Scientist: The target is an exonuclease domain-containing protein from Actinomycetota, possibly just one domain of it: MSLAIRHFAVIDLETGGLNGESDPIYQVAAVCGELHPNETRLANISTWSSMIRLRRPWDAISAQHIHGISRRDLLFAPSSLQVLNNLFDRIGAREIVAHNLAFDWKFLTTAAQMNDLQLPNGPHLCTLRLSRRLDPDRQRSHRLSDICKRYGIDIGRSHDALHDAVATSEILPLLLRDQRLTE

The starting design is a 71-residue minibinder: MSLATVQEILDLSRDMPEERRREVLIALLRGVKRQARRSPTRESREMRALVEARIREDKEFEDIRAILAAA

Predicted structure:
């Protein structure tokens, strides 16, 4: 049984596609908090999100019907450098969490390289991978909304990066608890 | 790029601080000029004319000839 407090930065991205090397990031979100031993909820939560400025004002904004992000949101947004600096500062040395973290990390790696920034070095924790590990026969959906449903977590109808990061932050302690119970 | 997108950007530019507005309008001017050269249509010429007119109307641009020439 661990008595250590664990510090997490739970992140989520809204992107203009699936290719982390070439598609833009439109929005980032971070939910930072700490998990005390044997607790099922994060404590001392802070939340943050930001849009990221379009590279060219006229760039097409992909998948607007899904995320609802407008040209106004992106034209008035801070630069990629400003947003990434703030995000990486908030992550600090925390464990880095996302639902399908490998996907998000590829986008962040590309964006950091373009801005000559170092990525945070904290441990990685993918809630998608953790959820799948608890279902070795692959009998269940591991979409974020379906995991939330199974744990009785009401995430509402919103589909932006902050809402998804919050949802991920709520399932994280429960997934960790269930992992301990199967050891 | 479409005329509707250009209109939207121009409308949004009115709410921008001067430095950001200058950056956006110069970028947009360069974009519409390139498109008018590559695809000389009625729409592409209208887009260029619209952006040029918007730049001339902006009271905070002291040297509009330098801006138009630079794009």
């Amino acid at each position: 049984m661990s008595l250590a407090i664990r510090h997490f930065a739970v992140i989520d991205l809204e992107t203009g596609g699936l290719n982390g090397e070439s598609d833009p990031i439109y929005q980032v979100a971070a939910v930072c908090g700490e998990l005390h031993p044997n607790e099922t909820r994060l404590a001392n939560i802070s939340t943050w999100s930001s849009m990221i400025r379009l590279r060219r004002p006229w760039d097409a904004i992909s998948a607007q019907h899904i995320h609802g992000i407008s040209r106004r949101d992106l034209l008035f947004a801070p630069s990629s450098l400003q947003v990434l600096n703030n995000l990486f500062d908030r992550i600090g040395a925390r464990e880095i969490v996302a639902h399908n973290l490998a996907f998000d990390w590829k986008f962040l790696t590309t964006a950091a390289q373009m801005n000559d920034l170092q990525l945070p070095n904290g441990p990685h924790l993918c809630t998608l991978r953790l959820s799948r590990r608890l279902d070795p026969d692959r009998q269940r959906s591991h979409r974020l909304s379906d995991i939330c449903k199974r744990y009785g977590i009401d995430i509402g109808r919103s589909h932006d990066a902050l809402h998804d990061a919050v949802a991920t932050s709520e399932i994280l302690p429960l997934l960790l608890r269930d992992q301990r119970l199967t050891e | 790029m479409s005329l509707a997108t250009v209109q939207e950007i121009l409308d949004l530019s009115r709410d921008m601080p001067e430095e950001r507005r200058r950056e956006v309008l110069i970028a947009l001017l360069r974009g519409v000029k390139r498109q008018a050269r590559r695809s000389p249509t009625r729409e592409s010429r209208e887009m260029r004319a619209l952006v040029e007119a918007r730049i001339r109307e902006d009271k905070e641009f002291e040297d509009i000839r330098a801006i138009l020439a630079a794009a």

Where do they meet?

Colleague: On the target's loop residues Arg53, Arg55, Arg56, Pro57 and Trp58 and its helical residues Arg71, Arg72, Leu75 and Phe76, a hydrophobic patch amid positive charge. The binder mainly uses its first two helices. All structures and binding effects here are computed, not measured. Each round makes substitutions in the template, the best binder so far.

Scientist: What do Leu12→Arg and Gly31→Glu do?

Colleague: They are expected to reduce affinity. In helix 1, Leu12 packs on target Arg71 and Arg72. Arginine there puts like charge beside Arg72, and binder Asp15 loses its salt bridge to that residue. Repulsion may outweigh new packing, including Glu31's on target Trp58.

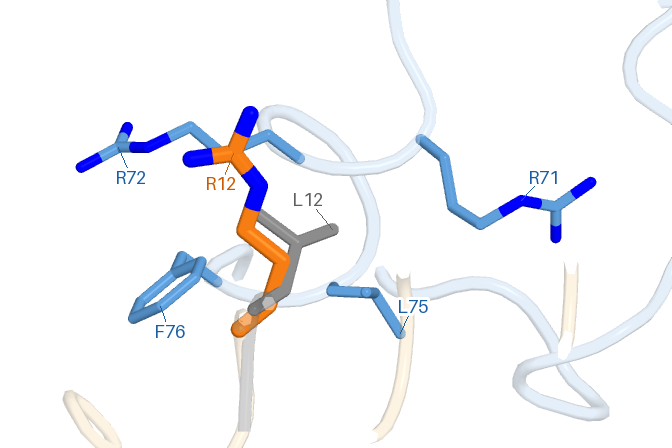
Leu12→Arg near target Arg71, Arg72, Leu75 and Phe76, with the old side chain gray, the new orange and the target's residues blue. The close-ups each come from a single predicted structure, whose polar contacts are dashed; the text goes by what most predictions agree on, which may be fewer bonds.

Scientist: And Val24→Tyr with Leu28→Val, in helix 2?

Colleague: The pair scores far below the template, with no reliable pose. Val24 rests on target Pro57, and Leu28 grazes target Trp58. Tyrosine may be too bulky, or valine too short and less suited to a helix.

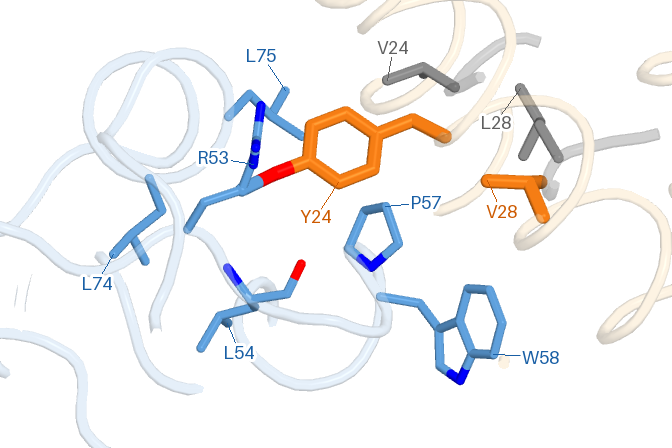
Val24→Tyr and Leu28→Val, with target Arg53, Pro57, Trp58 and Leu75.

Scientist: What about Met1→Ser and Ile9→Lys?

Colleague: The modelled interaction gets weaker. Met1, at the binder's tip, covers target Trp58, while Ile9 in helix 1 spans target Pro57, Trp58, Arg71 and Leu75. Neither replacement holds a contact, and the pose changes. This patch probably needs hydrophobic partners.

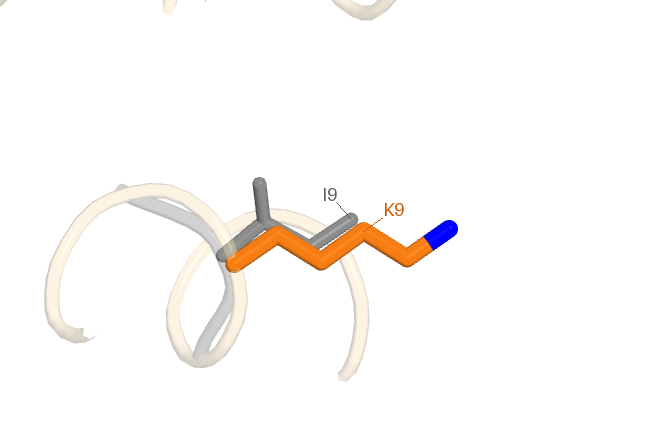
Ile9→Lys, with the old binder laid onto the new pose.

Scientist: How do Glu23→Gln and Ala27→Leu fare in helix 2?

Colleague: They are predicted to impair binding. Leu27 packs on target Pro57 just as alanine does, and Gln23 loses glutamate's faint contact with target Arg53. Removing negative charge near an arginine may be the cost.

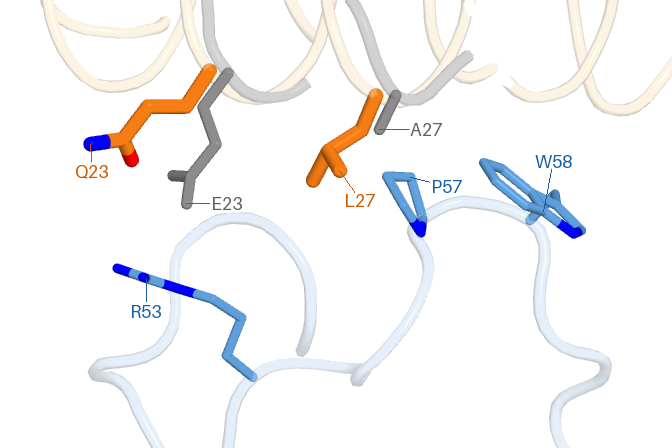
Glu23→Gln and Ala27→Leu, with target Arg53, Pro57 and Trp58.

Scientist: Suppose the binder gets Arg22→Ile and Arg54→Ala.

Colleague: Expected affinity drops sharply, and the pose becomes uncertain. Neither arginine, in helices 2 and 3, steadily touches the target, so contacts don't explain it. They may support the binder's fold.

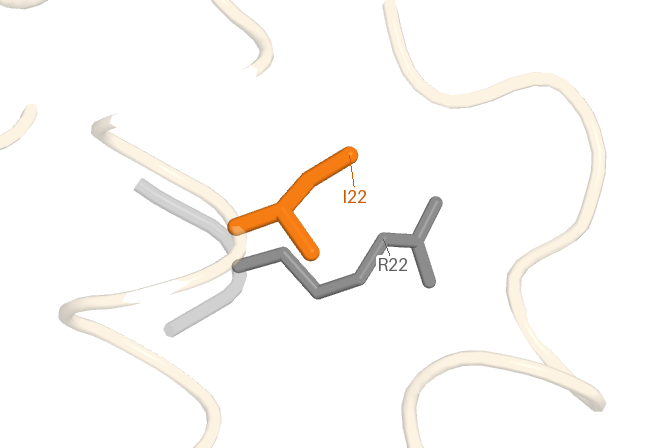
Close-up of Arg22→Ile.

Scientist: What happens with Glu8→Gln and Leu12→Phe?

Colleague: The modelled interaction gets much weaker, with no dependable pose. Glutamine lacks the charge behind Glu8's salt bridge to target Arg71, and a rigid ring may fit poorly where Leu12 lies against target Arg71 and Arg72. Either could be responsible.

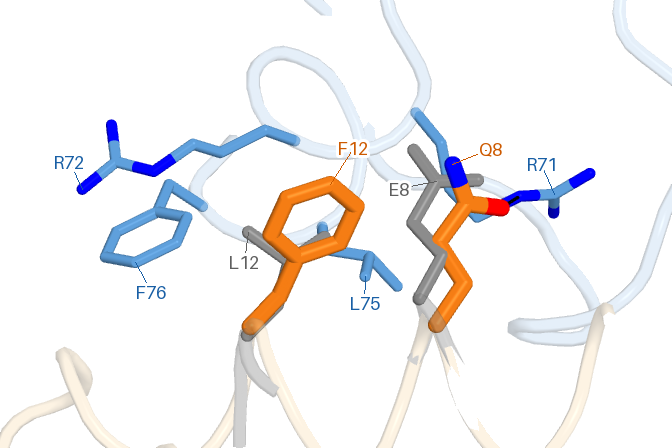
Glu8→Gln and Leu12→Phe, with target Arg71, Arg72, Leu75 and Phe76.

Scientist: And Met1→Tyr with Arg20→Tyr?

Colleague: That scores far below the template. Tyr1 still packs on target Trp58. In helix 2, Tyr20 keeps arginine's hydrogen bond to the backbone of target Leu75 and removes a like charge beside target Arg53. Binder Ala27 shifts from target Pro57 to Trp58, but little here explains so large a loss.

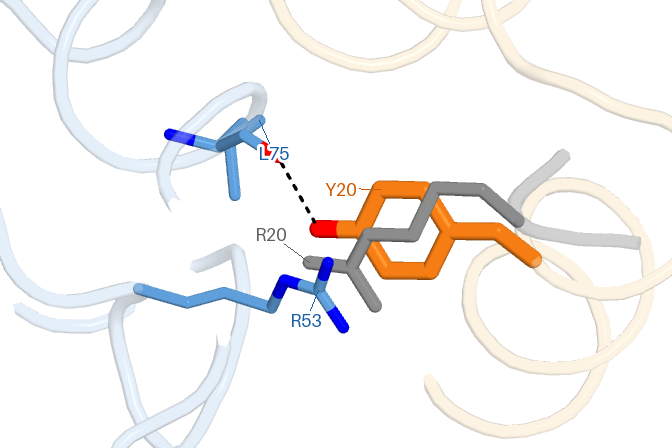
Arg20→Tyr, with target Arg53 and Leu75.

Scientist: What does Leu12→Gln do alongside Ala27→Leu?

Colleague: The pair is predicted to impair binding severely, leaving no trustworthy pose. Polar glutamine may pack less well than leucine along the target arginines' hydrocarbon stems. All three replacements of Leu12 accompany losses, though none comes alone.

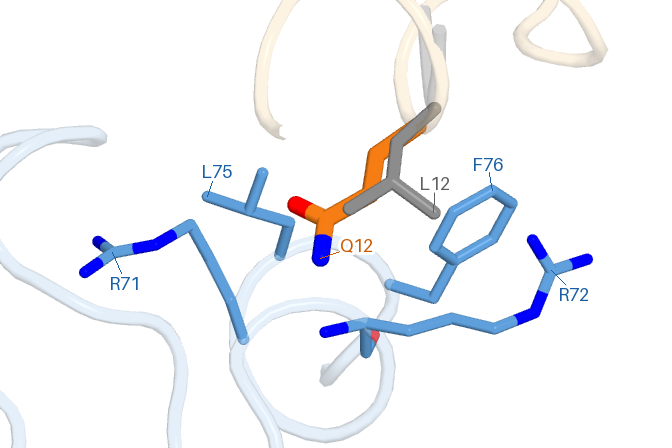
Leu12→Gln laid onto the earlier design's pose, with target Arg71, Arg72, Leu75 and Phe76.

Scientist: How about Ile9→Met and Asp15→Leu, in helix 1?

Colleague: They are expected to reduce affinity greatly, and the binder's placement is uncertain. Leucine cannot reproduce Asp15's salt bridge to target Arg72. Flexible methionine may also fill the hydrophobic patch less snugly than branched Ile9.

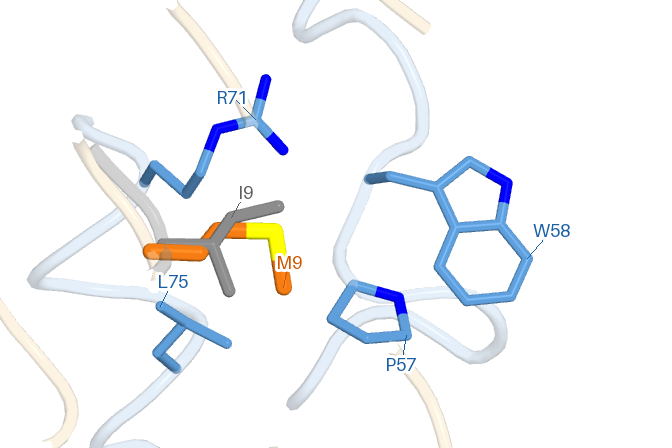
Ile9→Met, with target Pro57, Trp58, Arg71 and Leu75.

Scientist: What comes of Asp15→Glu and Ala27→Gln?

Colleague: They are expected to enhance affinity, and both enter the template. Glu15 keeps the salt bridge to target Arg72 and the packing on target Phe76. Gln27 still rests on target Pro57 and adds a hydrogen bond to the backbone of target Arg55. That bond, impossible for an alanine or leucine side chain, is a plausible reason, though glutamate also favors helices more than aspartate.

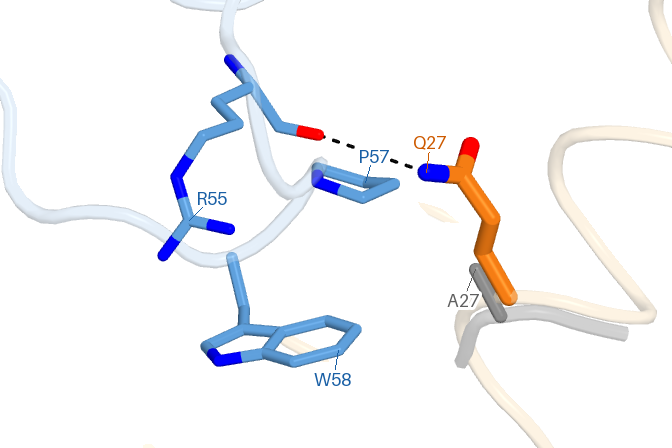
Ala27→Gln, with target Arg55, Pro57 and Trp58.

Scientist: And Thr5→Val with Ala36→Leu?

Colleague: Predicted binding is about unchanged, so the template stays. In helix 1, valine packs on target Trp58 like the similarly shaped threonine. Position 36, in helix 2, has no steady target contact either way.

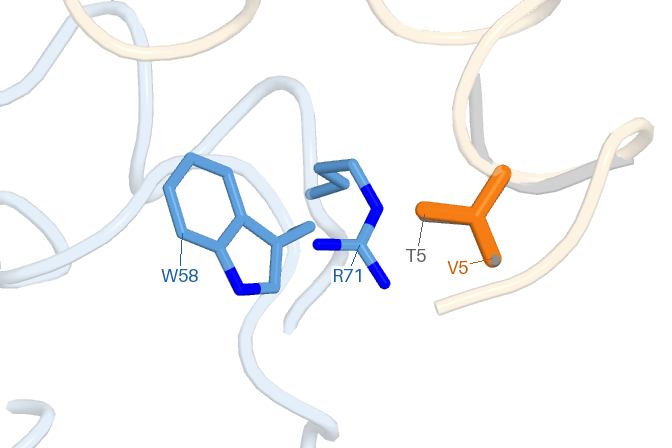
Thr5→Val, with target Trp58 and Arg71.

Scientist: What do Gln27→Met and Gly31→Ile do?

Colleague: The modelled interaction gets far weaker. Met27 keeps the packing on target Pro57 but loses the hydrogen bond to target Arg55. Ile31 packs on target Trp58, which glycine only brushes. Both larger residues at 31 accompany losses, so crowding may contribute too.

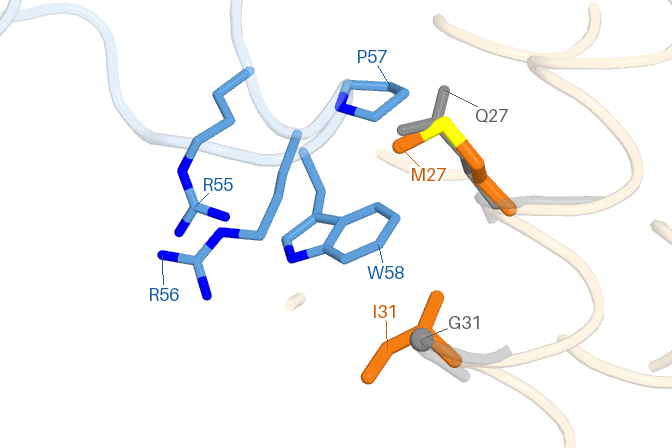
Gln27→Met and Gly31→Ile, with target Arg55, Arg56, Pro57 and Trp58.

Scientist: What if Thr5→Val comes with Asp63→Thr?

Colleague: This pair scores above the template and is carried forward. Val5 again meets target Trp58, offering a methyl in place of a hydroxyl. Position 63, in helix 4, has no steady target contact. Since valine's earlier pairing is neutral, the contacts leave the gain unexplained.

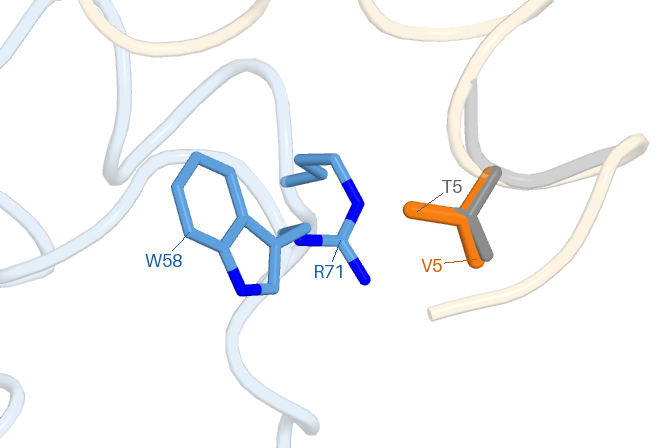
Thr5→Val, with target Trp58 and Arg71.

Scientist: How do Ser44→Thr and Asp58→Ser fare?

Colleague: They score about level with the template and are not kept. These binder positions, in helix 3 and a loop, make no lasting target contact. Binder Val24 slips off target Pro57 at no evident cost.

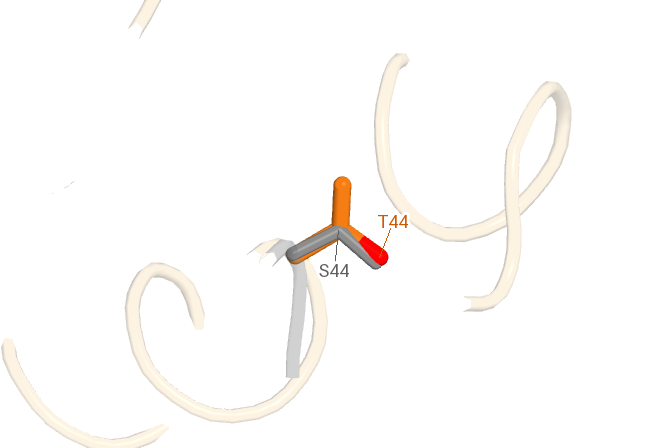
Close-up of Ser44→Thr.

Scientist: And Ser2→Asn with Arg14→Ala?

Colleague: Expected affinity hardly moves, so the template stands. Neither position, in the opening loop and helix 1, engages the target, and binder Val24 again leaves target Pro57.

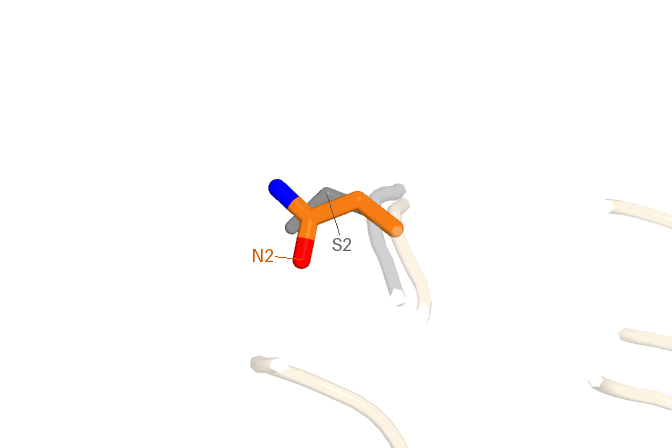
Close-up of Ser2→Asn.

Scientist: What about Glu18→Ala and Phe61→Tyr?

Colleague: They are predicted to improve binding, and both join the template. Neither position, in helices 2 and 4, steadily touches the target, and binder Val24 loses its packing on target Pro57. Contacts don't account for the gain, which may arise within the binder.

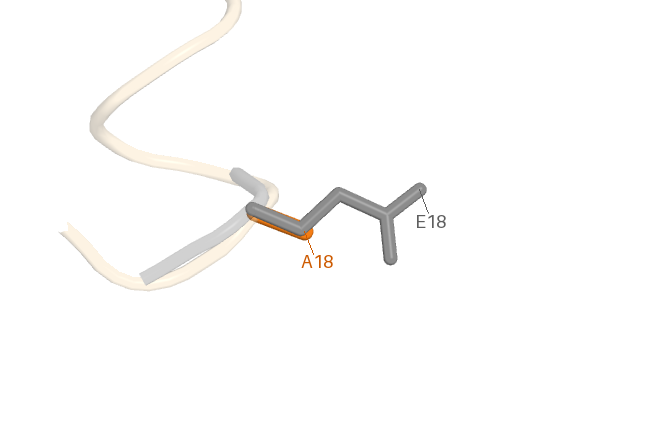
Close-up of Glu18→Ala.

Scientist: What happens with Glu8→Lys and Glu15→Tyr?

Colleague: The design scores far below the template, with no credible pose. Both acids that pair with target Arg71 and Arg72 are gone, and lysine probably repels Arg71. Every variant lacking either acid has a large predicted loss, though always alongside another substitution.

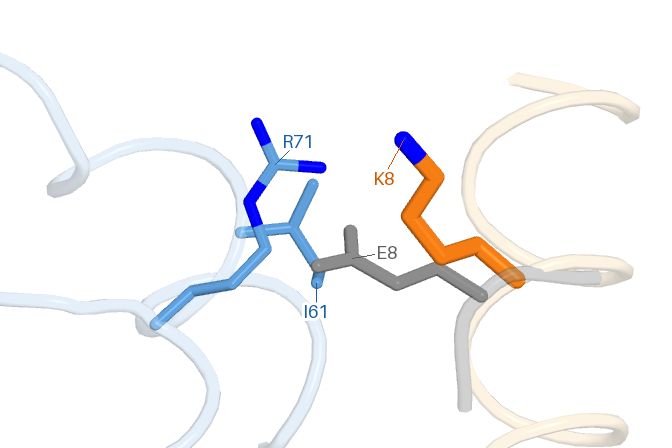
Glu8→Lys, with target Ile61 and Arg71.

Scientist: Which design is best overall?

Colleague: The one carrying Thr5→Val, Asp15→Glu, Glu18→Ala, Ala27→Gln, Phe61→Tyr and Asp63→Thr. It scores far above the start, and its interface is predicted with confidence: MSLAVVQEILDLSREMPAERRREVLIQLLRGVKRQARRSPTRESREMRALVEARIREDKEYETIRAILAAA

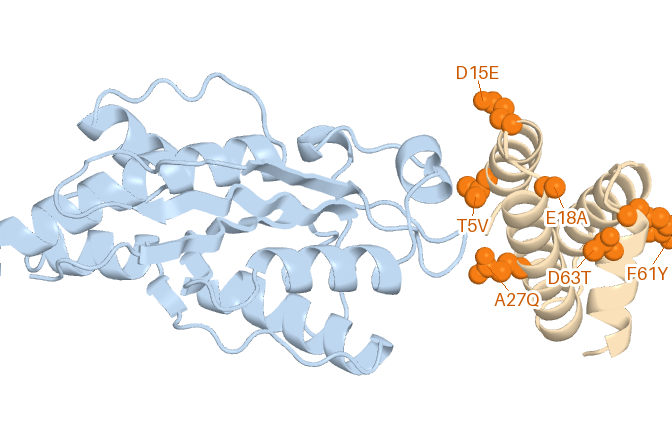
The final complex, with the target pale blue, the binder pale orange and side chains that differ from the start as orange spheres.

Scientist: So what does this target want from a binder?

Colleague: The predictions favor hydrophobic packing flanked by acids. Binder Met1, Val5, Ile9 and Leu28 cover target Trp58, while Ile9, Leu12 and Met16 between them cover target Leu75 and Phe76. Glutamates at 8 and 15 pair with target Arg71 and Arg72. Binder Gln27 and Arg20 hydrogen-bond to the target backbone at Arg55 and Leu75, respectively.

Because substitutions come in pairs, the cautions are inferences. The predictions argue against losing either acid, placing positive charge at 8, 9 or 12, replacing Ile9 or Leu12 even with another hydrophobic residue, putting tyrosine at 1, 20 or 24, and enlarging Gly31. At 27, they favor a side chain that can both pack and hydrogen-bond over a purely hydrophobic one.